The target is a carbohydrate binding module family 9 domain-containing protein from Bacteroidota.

Target sequence: MLVFLFSCTKPESNATSEEKNGSDTADRIGDGNYNAHKASEEIVIDGKGDEKSWDKATWAPLKYKWLGEDYTPEDFSGRYKILWNEDKIYYLVEITDDILNDQRPDPFNDWWEDDCLELFIDEDKSGGNHQFNHNAFAYHITLDYDAVDIGPDQKPHLYNKDVETKRTKNGNVYTWEVGMKVFKDTYKDGEDNPPVKLTEGKKLGFAVSYNDNDTTGGRENFVGSMEIPGEDKNRGWIDAGLFGTLELVK

Starting nanobody, numbered sequentially along the chain: DVQLVESGGGSVQAGGSLRLSCAASGKTDGLTVMGWFRQAPGKEREGVAAGNSIFEKLYYADSVKGRFTVSLDNAENTVYLQMNSLKPEDTALYYCAADFYPFIRALSPREYSYWGQGTQVTVSS

The predicted pose of the binder on its target:
């Protein structure tokens, strides 16, 4: 029986050891790295993920707990796919959650404290500090599809011109579909910024995470696409050096 | 690499006041949220009051609204908790906590990465 392993090496760790058993490239997805295939048609952001190009993308799991209590797959699970074309990176993220009621009143819950899909991108995979600067972007996508990050002025900004999101529900599975333009660290809030034209072979830093906020007082899950070492589990918001490698392939 | 030190605890009669301080030192640049938490004997740690500097919001537990005020002194990297009209039920070990990530639930203790050692507040009848 062939066991499918998620065996993606982080950039610093792959210099010394052979990948696992020489199995095909599928074994390298899900350890924080991803090879994204080029979409062969327009991806319509409608939350459905029904374009044929999605069929060639491999699912990767959201399996690294950053915060929260232990959970079972019946309580929560997540997985993602990534595609690209010259203009955008596309995400398809499936979240399975047995309790998802974000309409319960809680006077201490702001909209940004509810369930949130988080997409981190470092255009040139430079790593380093991205807190309050655009060396990388940390888009926090709300249930109302607002893409939020904190700018150099240390204030929240909306990036809805740059990030388009839709979501659908089927049973307890929520599907998020996102189209994201990519920018260099020269991005200026409030100005017209030219997006990067994406090309085959480009490598970016990336992370995907989901903040599963059960406002009934019990379960709070914060899971991501790569491991965050150390005691500051929110460090991905500061240090782009923790991101995995997203490689744009044919 | 962030140190939080609470002070100002002590004993007071019901109806009295105390002011707690929490001084942050070390690599504190970029802290965005600070909060006060408490744990009474036999109870779980609970949120009391907190501030988020990015969203410019203050948060209070229902049990302390109107009696406690949280405030910041950015020049001193210090957060204060002014506690007025104290009740015996406020007796607890009070902790300061902080984080660099602004998208957390401000009164949820499990979402904070950095903690002080606590200061005792005792309110007698």
């Amino acid at each position: 029986m062939l066991v499918f392993l998620f065996s993606c090496t982080k950039p610093e760790s792959n210099a010394t050891s052979e990948e696992k058993n020489g199995s095909d490239t599928a074994d390298r997805i899900g350890d924080g790295n991803y090879n994204a295939h080029k979409a062969s048609e327009e991806i319509v952001i409608d939350g459905k993920g029904d374009e044929k190009s999605w069929d060639k993308a491999t699912w990767a799991p959201l399996k690294y707990k950053w915060l929260g209590e232990d959970y079972t797959p019946e309580d929560f699970s997540g997985r993602y796919k990534i595609l690209w074309n010259e203009d955008k990176i596309y995400y398809l993220v499936e979240i399975t959650d047995d309790i998802l009621n974000d309409q319960r009143p809680d006077p201490f819950n702001d909209w940004w404290e509810d369930d949130c899909l988080e997409l981190f991108i470092d255009e040139d995979k430079s790593g380093g500090n991205h807190q309050f600067n655009h060396n990388a972007f940390a888009y926090h996508i709300t249930l109302d599809y607002d893409a939020v990050d904190i700018g150099p002025d240390q204030k929240p900004h909306l990036y809805n011109k740059d990030v388009e999101t839709k979501r659908t529900k089927n049973g307890n599975v929520y599907t998020w579909e996102v189209g994201m333009k990519v920018f260099k660290d020269t991005y200026k809030d409030g100005e017209d910024n030219p997006p990067v034209k994406l090309t085959e072979g480009k490598k970016l830093g990336f992370a995907v995470s989901y903040n599963d906020n059960d406002t009934t007082g019990g379960r709070e899950n914060f899971v991501g696409s790569m491991e965050i070492p150390g005691e500051d589990k929110n460090r991905g918001w500061i240090d782009a050096g923790l991101f995995g490698t997203l490689e744009l392939v044919k | 690499d962030v140190q939080l030190v609470e002070s100002g605890g002590g004993s007071v009669q019901a109806g009295g006041s105390l002011r707690l301080s929490c001084a942050a030192s070390g690599k504190t640049d970029g802290l965005t949220v600070m909060g006060w938490f408490r744990q009474a004997p036999g109870k779980e740690r609970e949120g009391v009051a907190a501030g988020n500097s990015i969203f410019e919001k203050l948060y209070y537990a229902d049990s302390v609204k109107g009696r406690f005020t949280v405030s910041l002194d950015n020049a001193e990297n210090t957060v204060y908790l002014q506690m007025n009209s104290l009740k015996p039920e406020d007796t607890a070990l009070y902790y300061c906590a902080a984080d660099f990530y602004p998208f957390i639930r401000a009164l949820s203790p499990r979402e904070y990465s950095y903690w002080g050692q606590g200061t005792q507040v005792t309110v007698s009848s």

All structures and effects on binding described here are computed predictions, not measurements.

## Round 1: Y101N/E111S

In the binder's CDR3, Tyr101 hydrogen-bonds to target Glu118 and His140 and lies against Phe222, Asn234 and Trp237. Binder Glu111 sits near the target's like-charged Glu220.

Owing to Y101N/E111S, the complex is predicted to strengthen, and this variant becomes the template. The binder shifts: Asn101 keeps only target Asn234 and Trp237, while Ser111 forms a backbone hydrogen bond to Asn234. Relief of charge repulsion may outweigh the lost aromatic contacts.

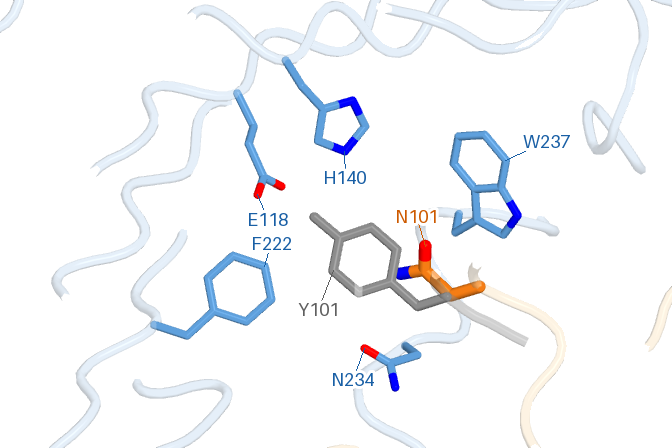
Y101N beside Glu118, His140, Phe222, Asn234 and Trp237, with the old side chain gray, the new one orange and target residues blue. Each close-up shows one of several predicted models, with close polar atoms joined by dashes; the text follows the consensus of the predictions, so the two can differ.

## Round 2: D99E/F100H/R105P

Binder Asp99 hydrogen-bonds to target Asn234 near Asp232. Phe100 touches target Ile238 and makes backbone hydrogen bonds to Gln131 and Trp237, while Arg105 rests against target Trp112 and Asn213.

Think of D99E/F100H/R105P as neutral for predicted binding; the template stays. Glu99 adds contact with target Asn234, His100 loses the Gln131 bond, and Pro105 only grazes Glu220. Gains and losses may cancel.

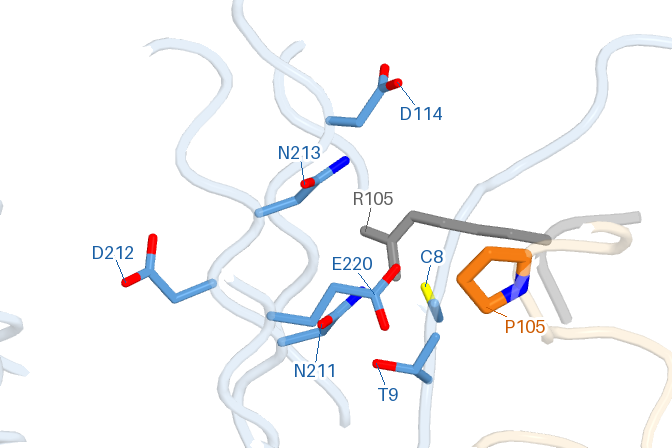
R105P with target Asp114, Asn211, Asn213 and Glu220.

## Round 3: D99E/F103W/R105Y

Binder Asp99 and Arg105 start as in round 2. Phe103, also in CDR3, sits among target Trp111, His140, Val148, Asp149, Ile150 and Trp237.

As far as predicted binding goes, D99E/F103W/R105Y is beneficial, and it gives the new template. In a shifted pose, Glu99 keeps its bond to target Asn234 and clears Asp232, and Tyr105 meets target Glu113 and Glu220. Trp103 keeps the same neighbors, and its larger ring plausibly fills this largely hydrophobic pocket better, though no mutation is tested alone.

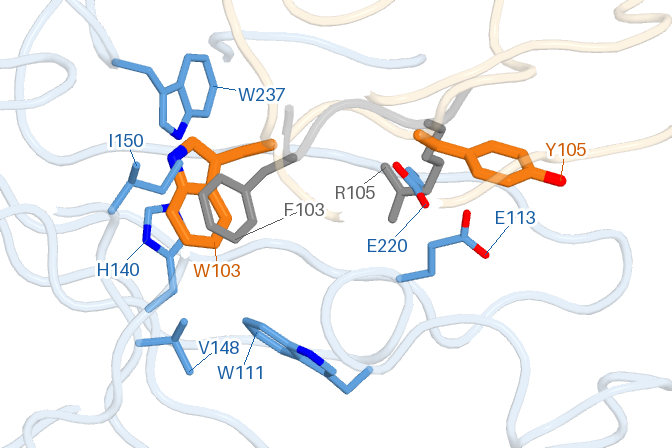
F103W/R105Y with target Trp111, Glu113, His140, Val148, Ile150, Glu220 and Trp237.

## Round 4: D29N/F100I/W103F

Binder Asp29, in CDR1, brushes target Phe4 and Phe6. Phe100 touches target Phe6 and bonds to Gln131 through the backbone, and Trp103 occupies the pocket.

If the binder takes on D29N/F100I/W103F, its engagement will likely be severely impaired. Asn29 has no stable partner, Ile100 moves to target Asn234 and Ile238, and Phe103 loses Asp149 and Trp237. Binder Asn101 also releases target Asn234, suggesting that the loop sits less securely.

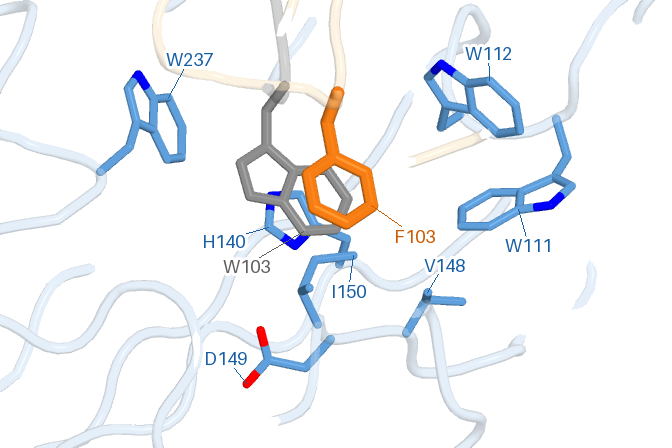
W103F among target Trp111, Trp112, His140, Val148, Asp149, Ile150 and Trp237.

## Round 5: F55Y/R110Y

Binder Phe55, in CDR2, lies against target Pro156, and Arg110, in CDR3, against target Glu69.

The predicted binding outcome for F55Y/R110Y, relative to the template, is a large loss. The variant cannot be placed reliably, so its contacts are unknown. A hydroxyl may suit the nonpolar proline contact poorly, or a rigid ring may fit badly at 110.

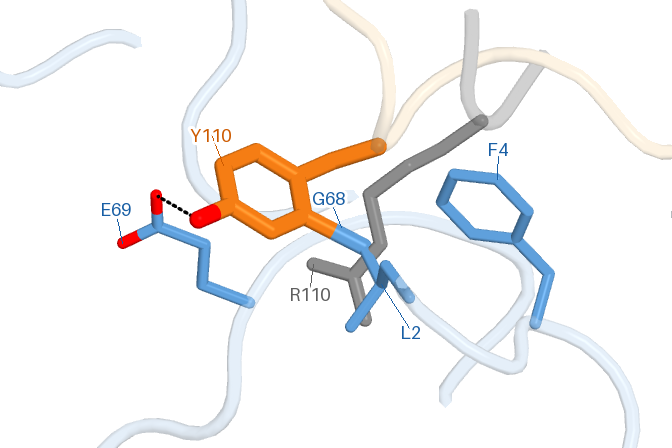
R110Y with target Leu2, Phe4, Gly68 and Glu69.

## Round 6: L31D/F55R/Y59E

Binder Leu31, in CDR1, has no lasting partner. In CDR2, Phe55 touches target Pro156 and Tyr59 touches target Trp112.

Note on L31D/F55R/Y59E: predicted binding goes down sharply. No dependable binding arrangement emerges. Placing charges where aromatic rings met nonpolar surfaces is a plausible cause, since charged groups are costly to strip of water.

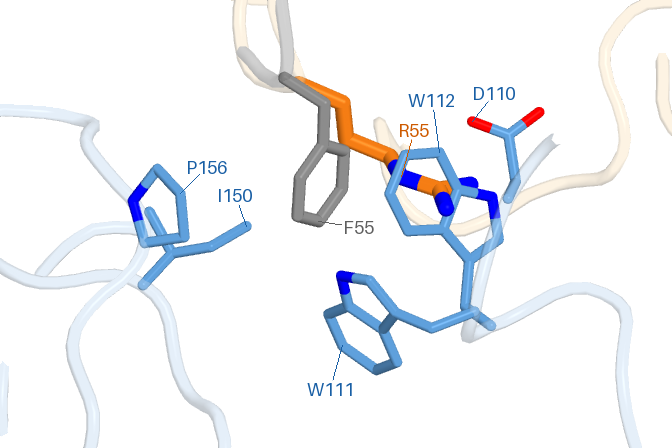
F55R, laid onto the template's pose, with target Asp110, Trp111, Trp112, Ile150 and Pro156.

## Round 7: D29E/E99D/W103F

Binder Asp29 skims target Phe4 and Phe6, Glu99 bonds to target Asn234, and Trp103 sits in the pocket.

Owing to D29E/E99D/W103F, the modelled complex weakens. The pose moves, Glu29 finds no steady partner, and Asp99 lies near target Asp232 again. Phe103 retains most pocket contacts, but binder Asn101 loses its hydrogen bond to target Asn234. Repulsion and the smaller ring may both contribute.

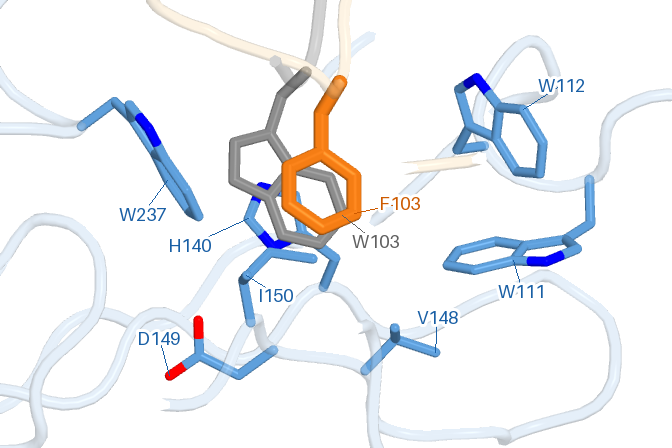
W103F with target Trp111, Trp112, His140, Val148, Ile150 and Trp237.

## Round 8: D29E/G30N/W103F

Binder Asp29 and Gly30 lightly touch target Phe4 and Phe6, with Gly30 also near Phe132. Trp103's pocket neighbors include target Trp111.

Think of D29E/G30N/W103F as a predicted downgrade to binding. Glu29 is unengaged, although Asn30 gains contact with target Gln131 and Phe132. Phe103 trades target Trp111 for Trp112, and binder Ser113 loses its bond to target Asn234. The added CDR1 contacts apparently cannot offset the CDR3 changes.

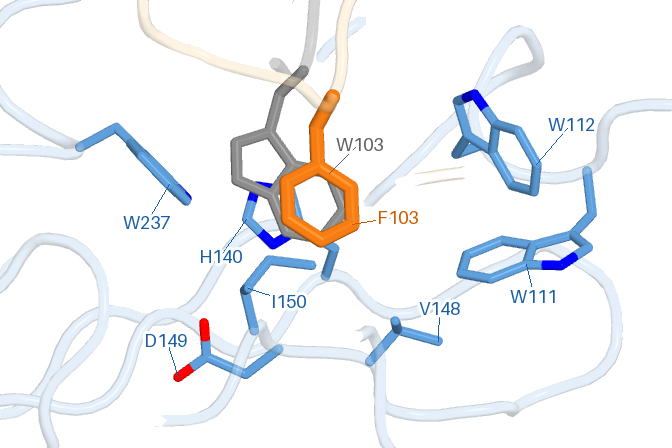
W103F in the pocket of target Trp111, Trp112, His140, Val148, Ile150 and Trp237.

## Round 9: D29I/L31I/F100L

Binder Asp29 and Leu31 contribute little contact, while Phe100 meets target Phe6 and Gln131.

For binding the target, D29I/L31I/F100L is predicted to be detrimental. Neither isoleucine finds a stable partner. Leu100 keeps the backbone bond to target Gln131 but swaps Phe6 for Ile238, and binder Ser113 releases target Asn234. Hydrophobic side chains in CDR1 probably offer little without a surface to cover.

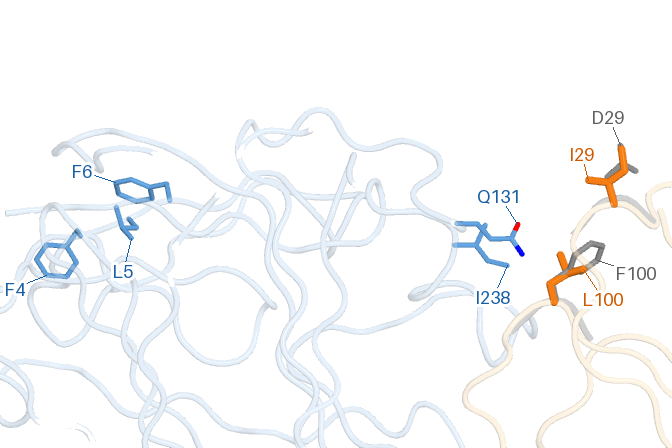
F100L/D29I with target Phe4, Leu5, Phe6, Gln131 and Ile238.

## Round 10: F55L/Y59W/I104M

Binder Phe55 contacts target Pro156, and Tyr59 contacts target Trp112. Ile104, in CDR3, grazes target Leu67, Trp112 and Asn234.

If the binder takes on F55L/Y59W/I104M, its engagement is expected to be greatly impaired. Its placement becomes uncertain. All the replacements are hydrophobic, so shape may matter here as much as polarity.

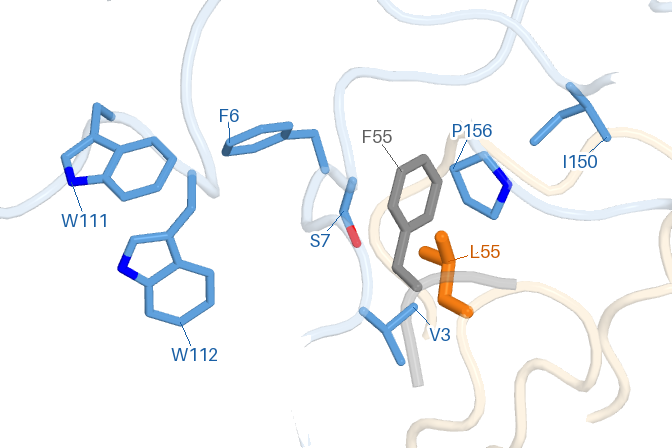
F55L with target Phe6, Trp111, Trp112, Ile150 and Pro156.

## Round 11: D29F/T32E

In CDR1, binder Asp29 brushes target Phe4 and Phe6, and Thr32 rests on target Phe132.

Compared with the template, D29F/T32E brings a large loss in predicted binding. In a shifted pose, Phe29 takes up target Phe132, while Glu32 only skims Phe132 and Gln154. Binder Phe100 and Ser113 lose their bonds to target Gln131 and Asn234, respectively. A carboxylate probably suits this aromatic surface less than a compact threonine does.

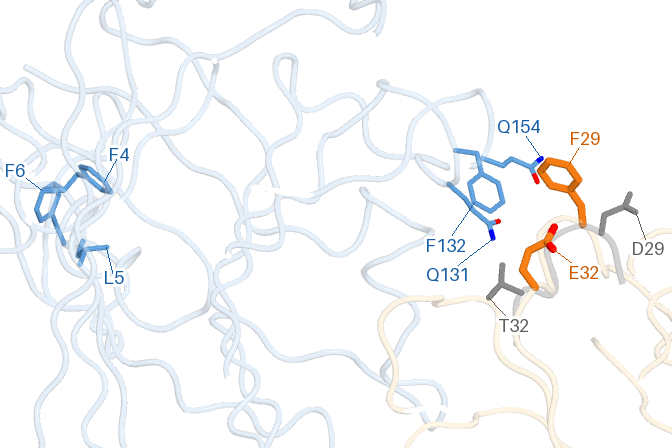
D29F/T32E with target Phe4, Phe6, Gln131, Phe132 and Gln154.

## Round 12: F100H/W103F

Binder Phe100 meets target Phe6 and Gln131, and Trp103 occupies the pocket.

Note on F100H/W103F: computed binding goes down. The binder shifts, and His100 gives up both partners for target Ile238. Phe103 keeps tryptophan's neighbors, but binder Pro102 leaves target Ile150 and Ser113 loses Asn234. Every variant with W103F has fallen short of the template, which suggests a preference for the larger ring, although other mutations always accompany it.

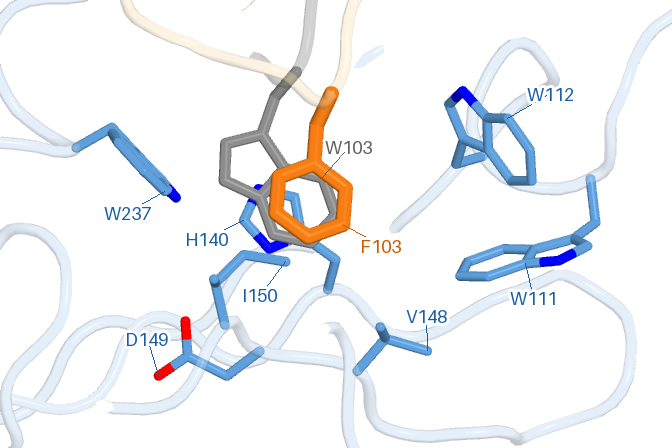
W103F beside target Trp111, His140, Val148, Asp149, Ile150 and Trp237.

## Round 13: T28S/Y59N

Binder Thr28, in CDR1, has no regular target contact, while Tyr59 lies against target Trp112.

With T28S/Y59N, the complex is predicted to hold about as before, and the template stays. Neither new residue engages the target steadily. As the pose shifts, binder Lys57 leaves the backbone of target Asn109 and settles against Trp112, perhaps compensating for the missing tyrosine.

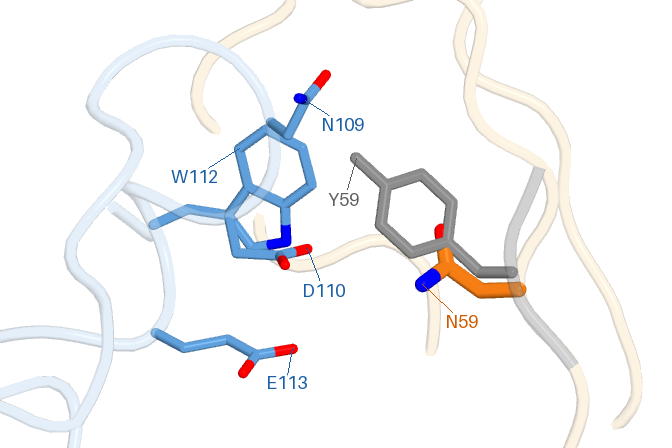
Y59N with target Asn109, Asp110, Trp112 and Glu113.

## Round 14: T28S/Y105F

Binder Thr28 is unengaged, and Tyr105 lies against target Glu113 and Glu220.

Think of T28S/Y105F as a downgrade to modelled binding. The pose changes, Ser28 stays unengaged, and Phe105 moves to target Asn211 and Asn213. Since T28S was tolerated in round 13, Y105F is the likelier cause: tyrosine's hydroxyl may suit the acidic neighbors better than a bare ring.

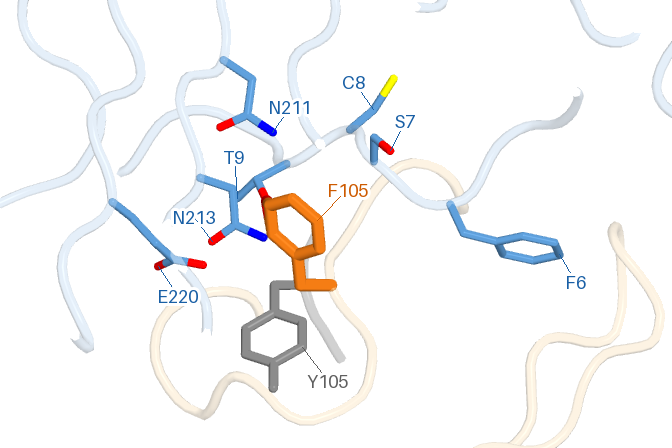
Y105F with target Asn211, Asn213 and Glu220.

## Round 15: D29N/I54R/Y105L

Binder Ile54, in CDR2, nestles against target Phe132, Ile150 and Gln154. Asp29 grazes target Phe4 and Phe6, and Tyr105 meets Glu113 and Glu220.

As far as predicted binding goes, D29N/I54R/Y105L is highly detrimental. No trustworthy pose results. Arginine probably fits the mostly nonpolar patch poorly, and leucine offers the glutamates no polar group.

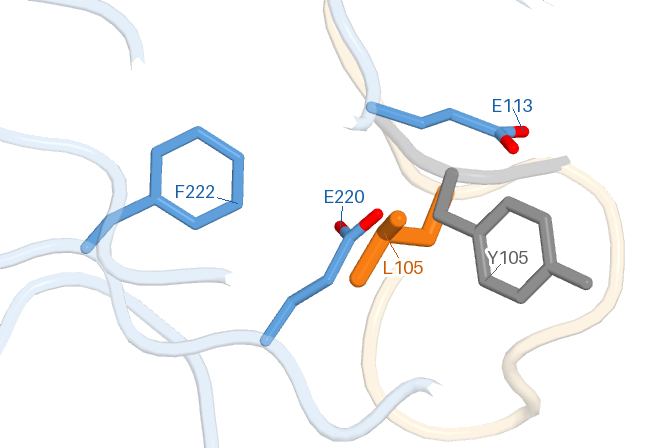
Y105L, laid onto the template's pose, with target Glu113, Glu220 and Phe222.

## Round 16: D29V/F55M/N101Q

Binder Asp29 skims target Phe4 and Phe6, Phe55 touches target Pro156, and Asn101 bonds to target Asn234 beside Trp237, both helical residues.

With D29V/F55M/N101Q, engagement will likely be severely impaired. The binder again has no reliable placement. Glutamine may overreach asparagine's hydrogen bond, but the loss of Phe55 is also suspect, as every variant replacing it has fared this way.

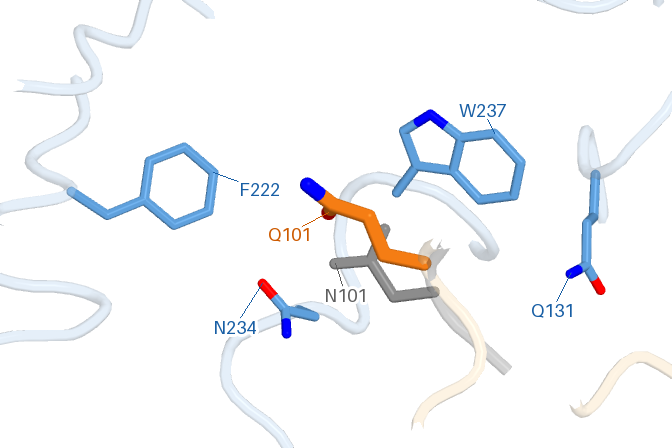
N101Q with target Gln131, Phe222, Asn234 and Trp237.

## Round 17: S108K/R110L/S113N

In CDR3, binder Ser108 has no steady partner, Arg110 lies against target Glu69, and Ser113 hydrogen-bonds to target Asp232 and Asn234.

The predicted binding outcome for S108K/R110L/S113N is a gain over the template, and the mutations are kept. Lys108 reaches target Glu220, Leu110 covers Gly68 and Glu69, and Asn113 bonds to and rests against Asp232, giving up Asn234. A positive charge near the glutamate and closer contact with the target's loops could each help.

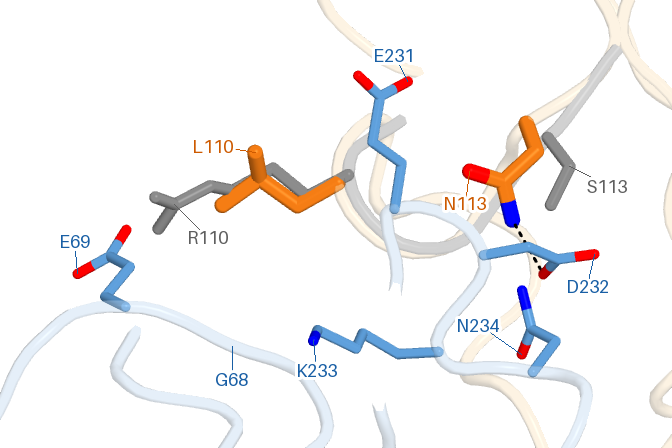
R110L/S113N with target Gly68, Glu69, Glu231, Asp232, Lys233 and Asn234.

## The resulting design

The best design combines rounds 1, 3 and 17: D99E/Y101N/F103W/R105Y/S108K/R110L/E111S/S113N, all in CDR3. It is predicted to bind far better than the start, with moderate confidence in the interface.

Final sequence: DVQLVESGGGSVQAGGSLRLSCAASGKTDGLTVMGWFRQAPGKEREGVAAGNSIFEKLYYADSVKGRFTVSLDNAENTVYLQMNSLKPEDTALYYCAAEFNPWIYALKPLSYNYWGQGTQVTVSS

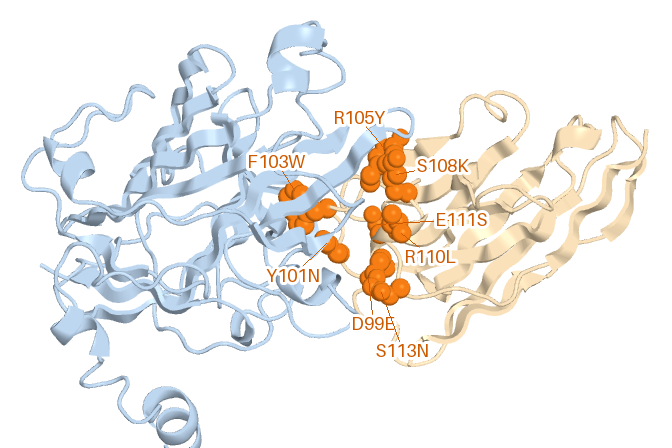
The whole final complex, with the target pale blue, the binder pale orange and the side chains that differ from the start as orange spheres.

## What the target wants

The predictions favor a large aromatic at binder position 103, with tryptophan against target His140, Val148, Ile150 and Trp237. They also favor keeping binder Thr32 on target Phe132, Ile54 on Phe132 and Ile150, Phe55 on Pro156, and Phe100 by Gln131.

Around target Asn234, they favor hydrogen-bonding partners: binder Glu99, Asn101 and Ser111, with Asn113 on nearby Asp232. Glu99 is tolerated even though it ends up close to Asp232 again. Near target Glu220, tyrosine at 105 and lysine at 108 are preferred, while leucine at 110 suits the Gly68–Glu69 loop.

The predictions argue against charges at binder positions 32, 54 and 55, an acid at 111, a smaller ring at 103 and a purely nonpolar side chain in place of Tyr105. No variant altering position 29 improves on its template. Because the mutations come in groups, each single-position preference remains an inference.